Fitting a nanobody to a Desulforamulus ruminis plasmid stabilization protein

How does a binder cover a surface that is both greasy and charged? The site on this plasmid stabilization system protein from Desulforamulus ruminis is mostly helical, and it mixes aromatic and aliphatic side chains with acidic and basic ones. A partner has to bury the oily parts without leaving polar groups stranded.

The target sequence, which may be one domain of the protein: MDENEKHYRVVISQHANGRMWKHFYFLARVSEKAAEQMLNTMLKDIRSLETLPMRNPFYESSYLPENKYRYLLSAQRYRIVYFIEKAESTVYVEDIEDCRQSY

The starting nanobody (VHH): DVQLVESGGGLVQPGGSLRLSCAASGDTKNIIGMGWYRQAPGKQRELVATIFGGGITFYADSVKGRFTISRDNAKNTVYLQMNSLRPEDTAVYYCNAKKITRDLEFEKYWGQGTLVTVSS

A model of the two together, with the target as the first chain:
């Protein structure tokens, strides 16, 4: 194990949580099994932000500050939008977008 | 662990109403959604309605406009108001809670079910 590996706490905001479940139930109308697999994949990807969360590109948006938010693609369809609060060793997941839909 | 107790099922005539309740107890911290599924004889369990943090709700198309889910946060209890009941709503109704642990693991909890029969 890398003795110097830093671990961040990962917090999912109320908004991102709601969006995650909206995506889940949208898919569950077709297949609950597929929705559960998507959720498990998404949670695994969110958990991966505990280490090296700066590895992912910056998220570009007309609504958010430059050079603050980053994103991670999950299940080849969703964008997990987050920022890093280094002083707290915490990653805040603020949104989960469906890349196949206009925002 | 989370324990879920349903109540409010019964026999009702078509067009009638029932109100189901589900009280959650135990380790209820980090519950992110609660809702109702139903299972008719010989069929798969299906989602009816769910409510999440922030008051976000989802309904199956078959119940939209007839059923309303709500939550009493002080009592950790969700309700399903069922109006304009039809014979096809006859099923065992299960309360469900969804939890994401501090280790970001997805967990589901189920109640034992309450029978709703809609019949003349």
């Amino acid at each position: 194990m890398d003795e110097n590996e830093k671990h961040y706490r990962v917090v999912i905001s109320q908004h991102a949580n709601g969006r995650m479940w909206k995506h889940f139930y949208f898919l569950a109308r077709v297949s609950e099994k597929a929705a559960e697999q998507m959720l498990n994949t998404m949670l695994k990807d969110i958990r991966s932000l505990e280490t090296l969360p700066m590895r992912n590109p910056f998220y570009e948006s007309s609504y958010l500050p430059e050079n603050k938010y980053r994103y991670l693609l999950s299940a080849q369809r969703y964008r997990i939008v987050y920022f890093i609060e280094k002083a707290e060793s915490t990653v805040y997941v603020e949104d989960i977008e469906d890349c196949r839909q206009s925002y | 662990d989370v324990q879920l107790v349903e109540s409010g099922g019964g026999l009702v005539q078509p067009g009638g109403s029932l109100r189901l309740s589900c009280a959650a107890s135990g380790d209820t911290k980090n519950i992110i959604g609660m809702g109702w599924y139903r299972q008719a004889p010989g069929k798969q369990r299906e989602l009816v309605a769910t409510i999440f943090g922030g008051g976000i709700t989802f309904y199956a198309d078959s119940v939209k406009g007839r059923f309303t889910i709500s939550r009493d946060n002080a009592k950790n209890t969700v309700y399903l108001q069922m109006n304009s009941l039809r014979p096809e709503d006859t099923a065992v109704y299960y309360c469900n809670a969804k939890k994401i642990t501090r280790d970001l693991e997805f967990e589901k909890y189920w109640g034992q079910g309450t029978l709703v029969t809609v019949s003349s």

Residues are numbered sequentially along each chain, not by an antibody scheme. Every structure and binding outcome here is predicted, and none is measured. Each variant is made from and compared with the template, meaning the best design so far, which is initially the starting nanobody.

1. What happens when the ring at position 106, in the nanobody's CDR3, gives way to a branched chain in F106I? Computed binding goes down, and the template stays. F106 lies against the target's W21 and L39, whereas the isoleucine variant has no reliable pose. Its contacts cannot be read, but hydrophobicity alone seems insufficient here.

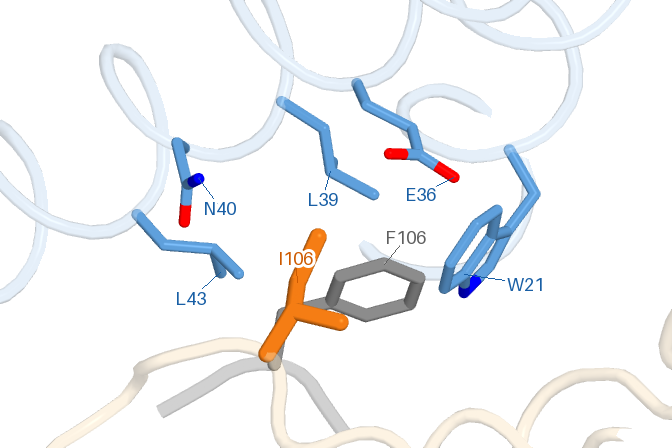
F106I near target W21, E36, L39, N40 and L43, with the old side chain in gray, the new one in orange and target residues in blue. Throughout, dashed lines are the polar contacts of just the one model drawn; the discussion ignores those that don't recur across predictions.

2. What does an added methyl group do in CDR1, as in G33A? The variant ranks better and becomes the template. Glycine makes no lasting contact, but alanine rests against the target's W21 and Y25, and the nanobody's K98 gains a salt bridge to target E32. The methyl probably fills a small gap beside these rings.

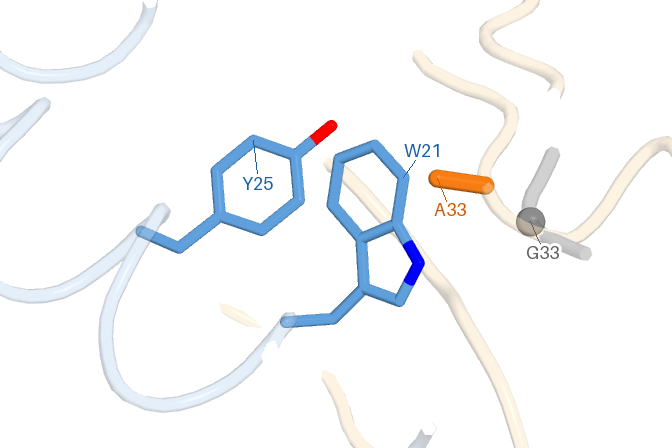
G33A with target W21 and Y25.

3. How does K98W fare, replacing a CDR3 lysine with tryptophan? It is computed to be strongly unfavorable and is dropped. The lysine touches target W21 and F24, hydrogen-bonds to Y25 and pairs with the target's E32. With tryptophan, no dependable pose emerges. The bulky ring may be unable to fit or to supply the same hydrogen bond.

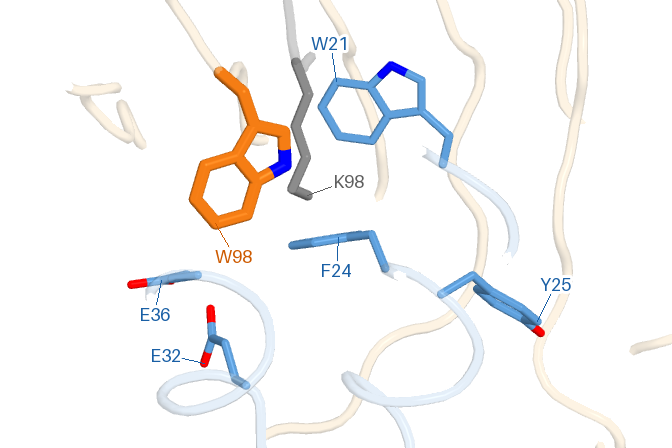
K98W with target W21, F24, Y25, E32 and E36.

4. Does it matter where a CDR3 side chain branches, as in I100L? Computed binding falls sharply, so isoleucine stays. I100 nestles among the target's M20, W21 and L43, while the leucine variant cannot be placed with confidence. Since the two residues are isomers, shape is the likely difference.

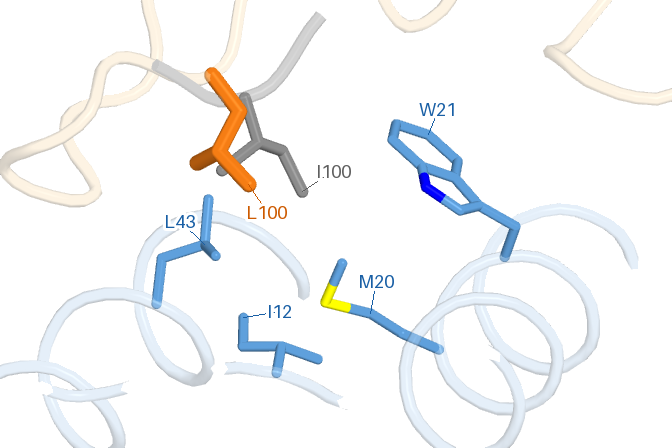
I100L with target I12, M20, W21 and L43.

5. What comes of exchanging a CDR3 aspartate for a large ring in D103W? The variant ranks worse and is set aside. Both the aspartate and the tryptophan only graze the target's R47. The extra bulk finds no new partner, and the contacts do not explain the decline.

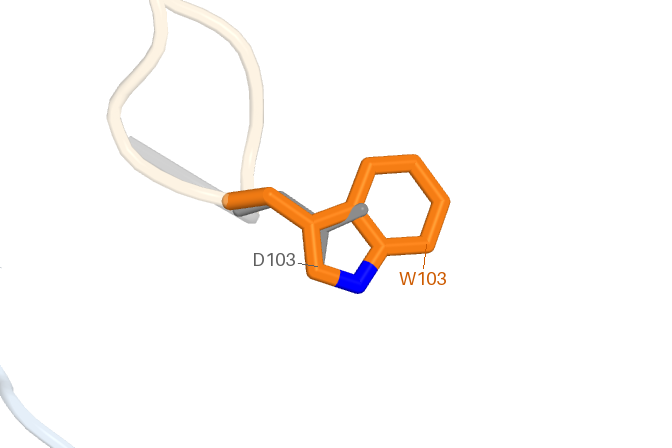
D103W, with no target residue close enough to be drawn.

6. What about leucine at CDR3 position 106, in F106L? Computed binding drops, and the template is unchanged. Phenylalanine spans the target's W21, E36 and L39, but leucine keeps only L39, and the nanobody's I100 also loses touch with W21. The broad ring appears to bridge this patch in a way that a smaller aliphatic chain cannot.

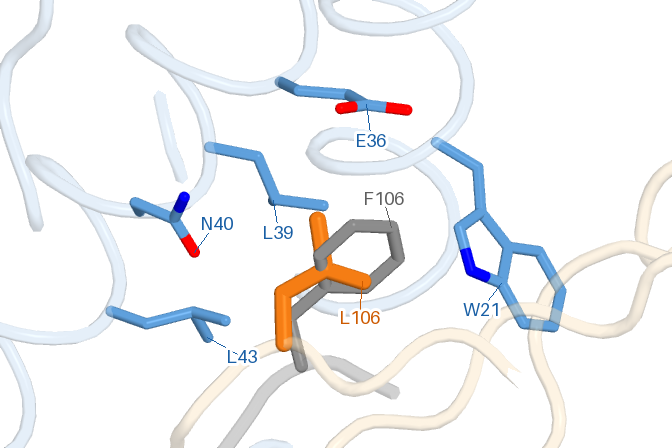
F106L with target W21, E36, L39, N40 and L43.

7. What follows from a short, neutral amide in CDR3, as in K98N? The substitution is computed to be favorable and enters the template. Asparagine retains lysine's contact with target W21 and its hydrogen bond to Y25, but gives up F24 and the salt bridge to target E32. The nanobody's K108 takes over that salt bridge and loses its packing against target E36. Together with K98W, this suggests that position 98 suits a compact hydrogen-bonding group and needs no charge.

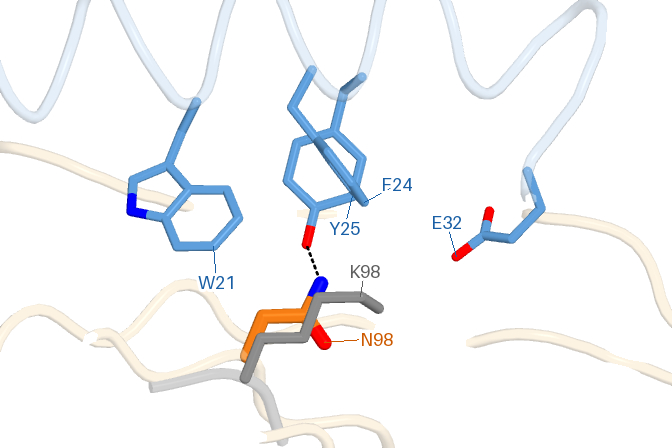
K98N with target W21, F24, Y25 and E32.

8. How does the CDR3 loop respond when an acid turns hydrophobic in E105L? The variant ranks below the template and is not kept. Glutamate and leucine alike merely brush the target's L43 and R47. Losing a negative charge near the arginine could matter, but the contacts show no clear cause.

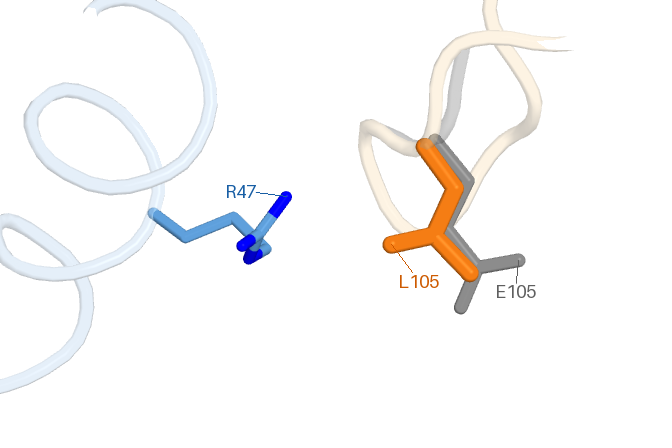
E105L with target R47.

9. What does F106L do now that the template carries N98? Computed binding goes down steeply, and phenylalanine remains. The template's ring still meets target W21, E36 and L39, but this time the leucine variant yields no trustworthy pose. The same substitution can cost different amounts in different backgrounds.

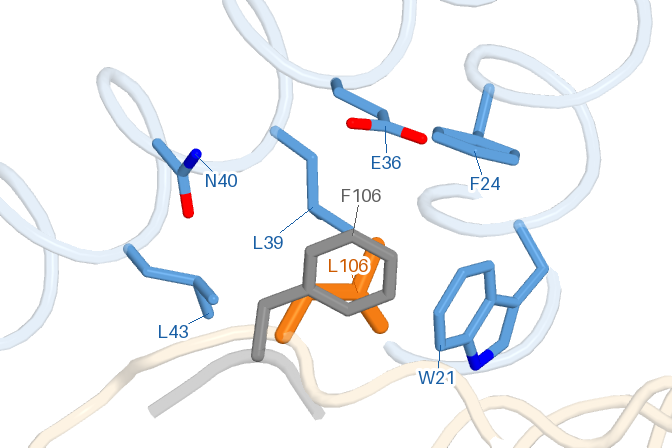
F106L, laid onto the template's pose, with target W21, F24, E36, L39, N40 and L43.

10. How does an unbranched, flexible chain fare in CDR3, with I100M? It ranks far worse and is discarded. Isoleucine's fit against target M20, W21 and L43 gives way to an uncertain pose. Leucine and methionine both lack a branch next to the backbone, so that feature may be what holds this part of the loop in a suitable shape.

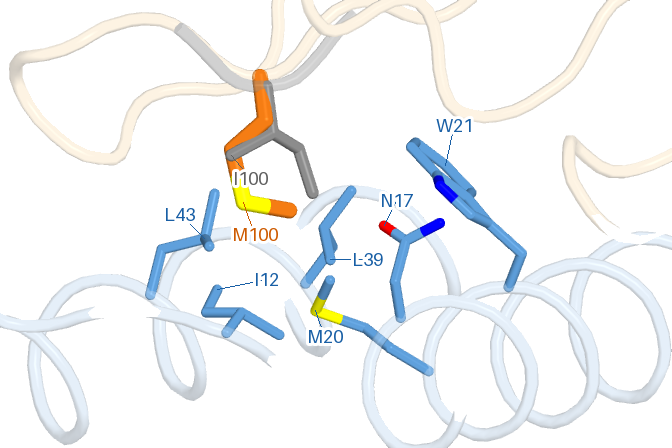
I100M, laid onto the template's pose, with target I12, N17, M20, W21, L39 and L43.

11. What is the effect of trading a CDR2 ring for an aliphatic chain in F52I? The substitution is computed to be unfavorable, so the template stands. Phenylalanine touches the target's W21, K22 and Y25. Isoleucine holds on to both aromatic partners but no longer reaches K22, a loss that may matter in this particular template.

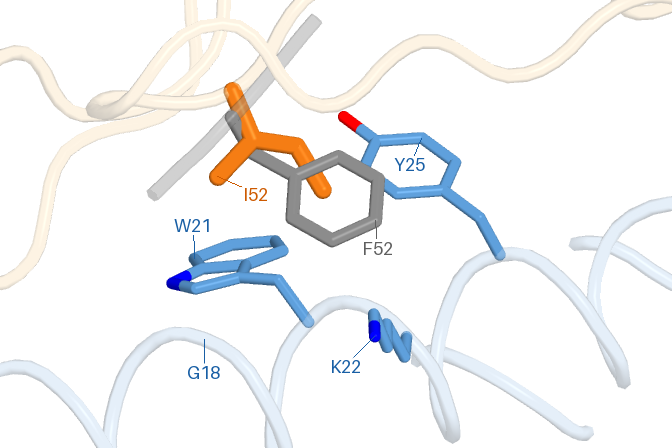
F52I with target G18, W21, K22 and Y25.

12. And valine at CDR3 position 106, in F106V? Computed binding is much lower, and the variant is left behind. Where phenylalanine covers target W21, E36 and L39, valine leaves the complex without a convincing pose. Isoleucine, leucine and valine all point to a need for the ring's size or flat face.

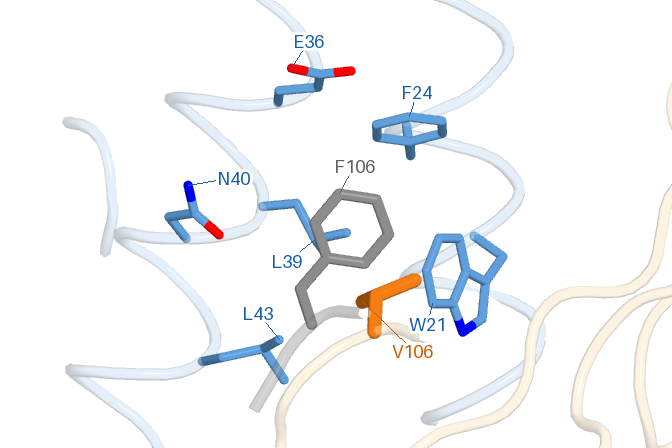
F106V with target W21, F24, E36, L39, N40 and L43.

13. What happens when CDR1 takes on a charge through I32E? Computed binding goes up, and this variant is the new template. The isoleucine has no steady partner by this stage, whereas the glutamate hydrogen-bonds to target N17 and W21 and also lies against W21. A carboxylate can accept bonds from an amide and an indole NH, which plausibly explains the gain. Meanwhile the target's own E32 exchanges its bonds to nanobody Y37 and K108 for a salt bridge with framework R45, and K108 settles back against target E36.

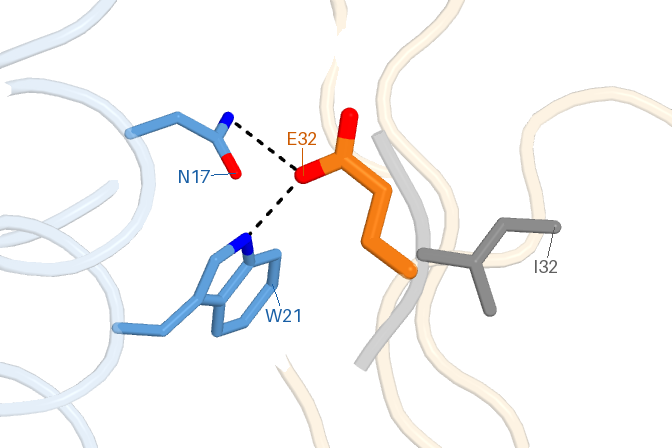
I32E with target N17 and W21.

14. Does the nearby CDR1 substitution M34I make a difference? The variant ranks about level with the template and is not adopted. Neither side chain engages the target consistently. The target's E32 switches from nanobody R45 back to Y37 and K108, suggesting that these pairings are largely interchangeable.

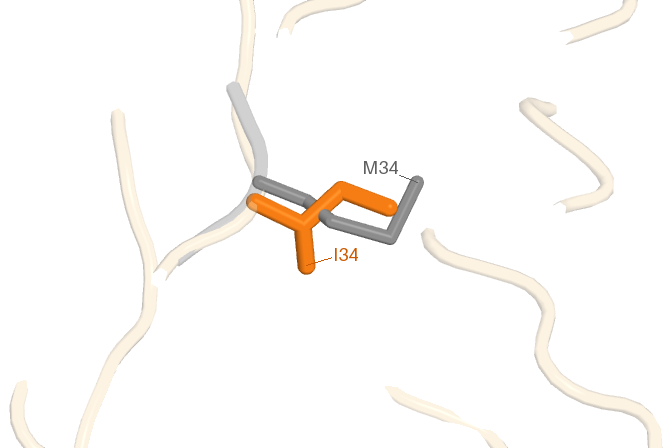
M34I, with no target residue close enough to be drawn.

15. What does an acid do in CDR2, with I56D? The variant ranks worse, and isoleucine is retained. Nonpolar contact with target K22 becomes a salt bridge, while the nanobody's F52 loses that lysine. Elsewhere, nanobody L104 gains target I12, and target E32 passes from R45 to K108 on the nanobody. An exposed ion pair competes with water, so it may not repay the lost packing against lysine's hydrocarbon stem.

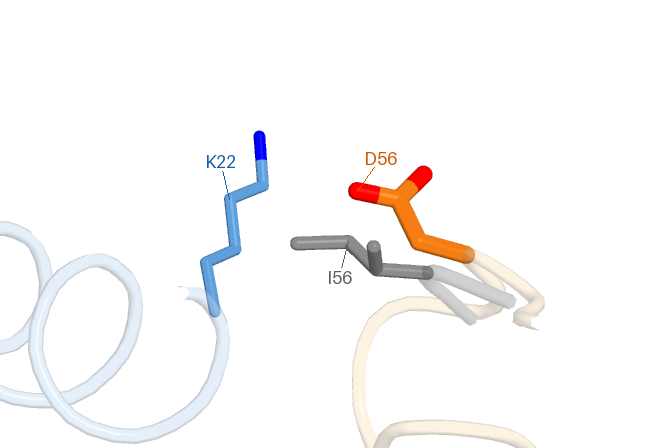
I56D with target K22.

16. How does F52I fare in CDR2 now that the template includes I32E? Computed binding is essentially unchanged, and the template stays. Isoleucine again keeps target W21 and Y25 and loses K22. This time, however, the nanobody's F58 moves from target F26 and R29 to K22, and its D61 forms a salt bridge with R29. Target E32 also swaps nanobody R45 for Y37. These shifts may compensate, so the ring's value at position 52 seems to depend on context.

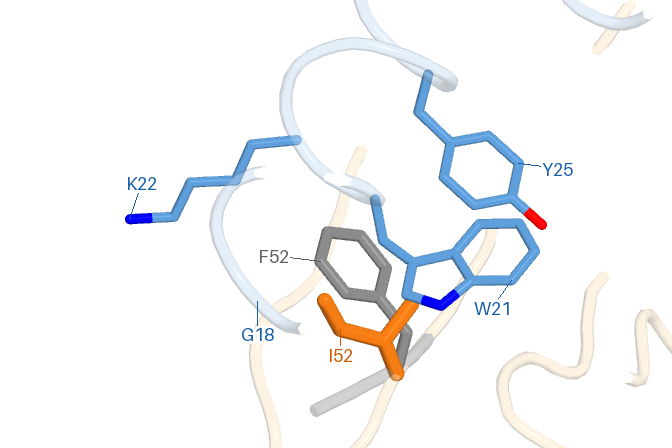
F52I with target G18, W21, K22 and Y25.

17. What about an aromatic side chain in CDR2, as in I56Y? It is computed to be roughly neutral and is not carried forward. Tyrosine leans on target K22 just as isoleucine does. Set beside I56D, this implies that nonpolar surface matters more here than exact shape.

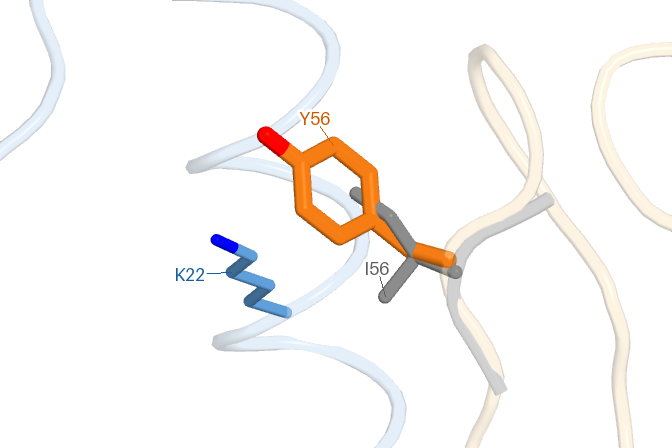
I56Y with target K22.

18. What results when a CDR2 hydroxyl is replaced by hydrocarbon in T50I? Computed binding plunges, so threonine stays. T50 both touches and hydrogen-bonds to target Y25, whereas isoleucine only touches it. The nanobody's L47 also loses Y25, and its F52 and I56 lose target K22, although K108 gains a salt bridge to target E32. The missing bond and added bulk probably unsettle this whole face.

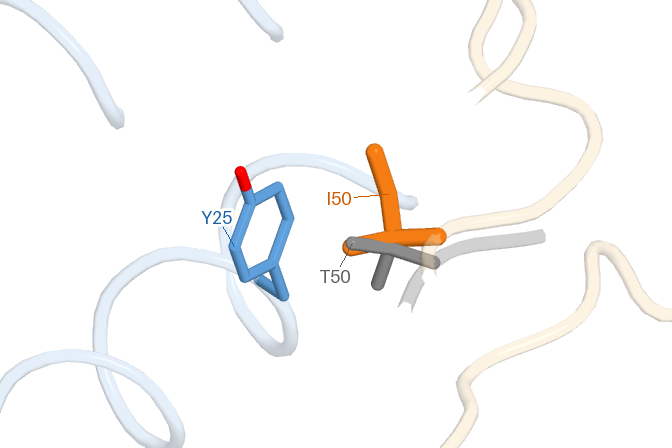
T50I with target Y25.

19. What comes of swapping a CDR2 ring for an acid in F58D? The variant ranks about the same, leaving the template in place. Phenylalanine lies against target Y25, F26 and R29, while aspartate forms a salt bridge with R29 instead. The backbone of nanobody Y59 also bonds to R29, and A33 regains target W21, though I56 loses target K22. The gains appear to offset the lost packing.

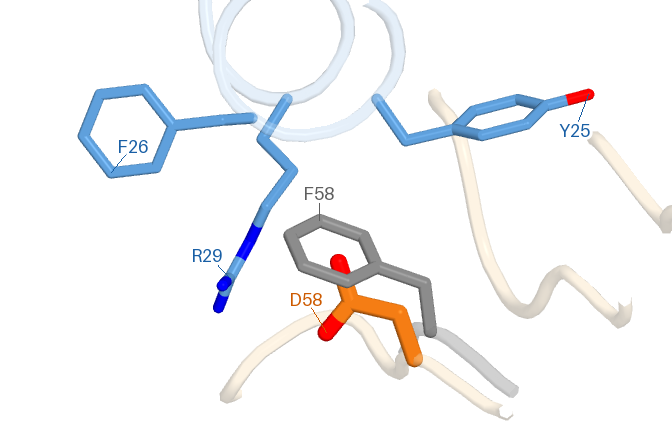
F58D with target Y25, F26 and R29.

The best design overall is variant 13, which carries I32E/G33A/K98N. It ranks far better than the starting nanobody, with moderate confidence in its predicted interface.

Its sequence: DVQLVESGGGLVQPGGSLRLSCAASGDTKNIEAMGWYRQAPGKQRELVATIFGGGITFYADSVKGRFTISRDNAKNTVYLQMNSLRPEDTAVYYCNANKITRDLEFEKYWGQGTLVTVSS

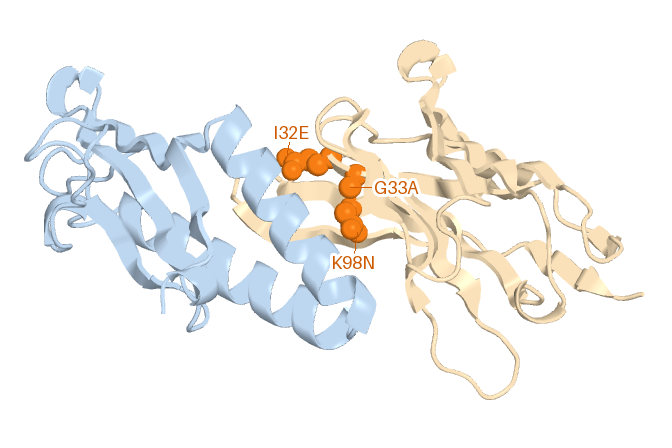
The final complex, with the target in pale blue, the nanobody in pale orange and the side chains that differ from the start as orange spheres.

What does this target want from a binder? The predictions favor a close fit around its W21 and Y25. On the W21 side, they favor isoleucine at nanobody position 100, against target M20 and L43, and phenylalanine at 106, reaching target E36 and L39. Glutamate at nanobody position 32 supplies hydrogen bonds to target N17 and W21. Around target Y25, they favor alanine at nanobody position 33 and compact hydrogen-bonding side chains at 50 and 98, namely threonine and asparagine.

The edges look more forgiving. Nanobody position 56 accepts isoleucine or tyrosine against target K22, position 58 accepts a ring or an acid beside target R29, and position 52 tolerates isoleucine in the final background. The modelled interface also includes nanobody L104 against target I46 and R47, and K108 paired with target E36, though neither is varied here.

On the nanobody, the predictions argue against aliphatic replacements at 106, leucine or methionine at 100, tryptophan at 98, isoleucine at 50 and aspartate at 56. They also disfavor hydrophobic replacements for the acids at 103 and 105, where the new side chains find little to touch.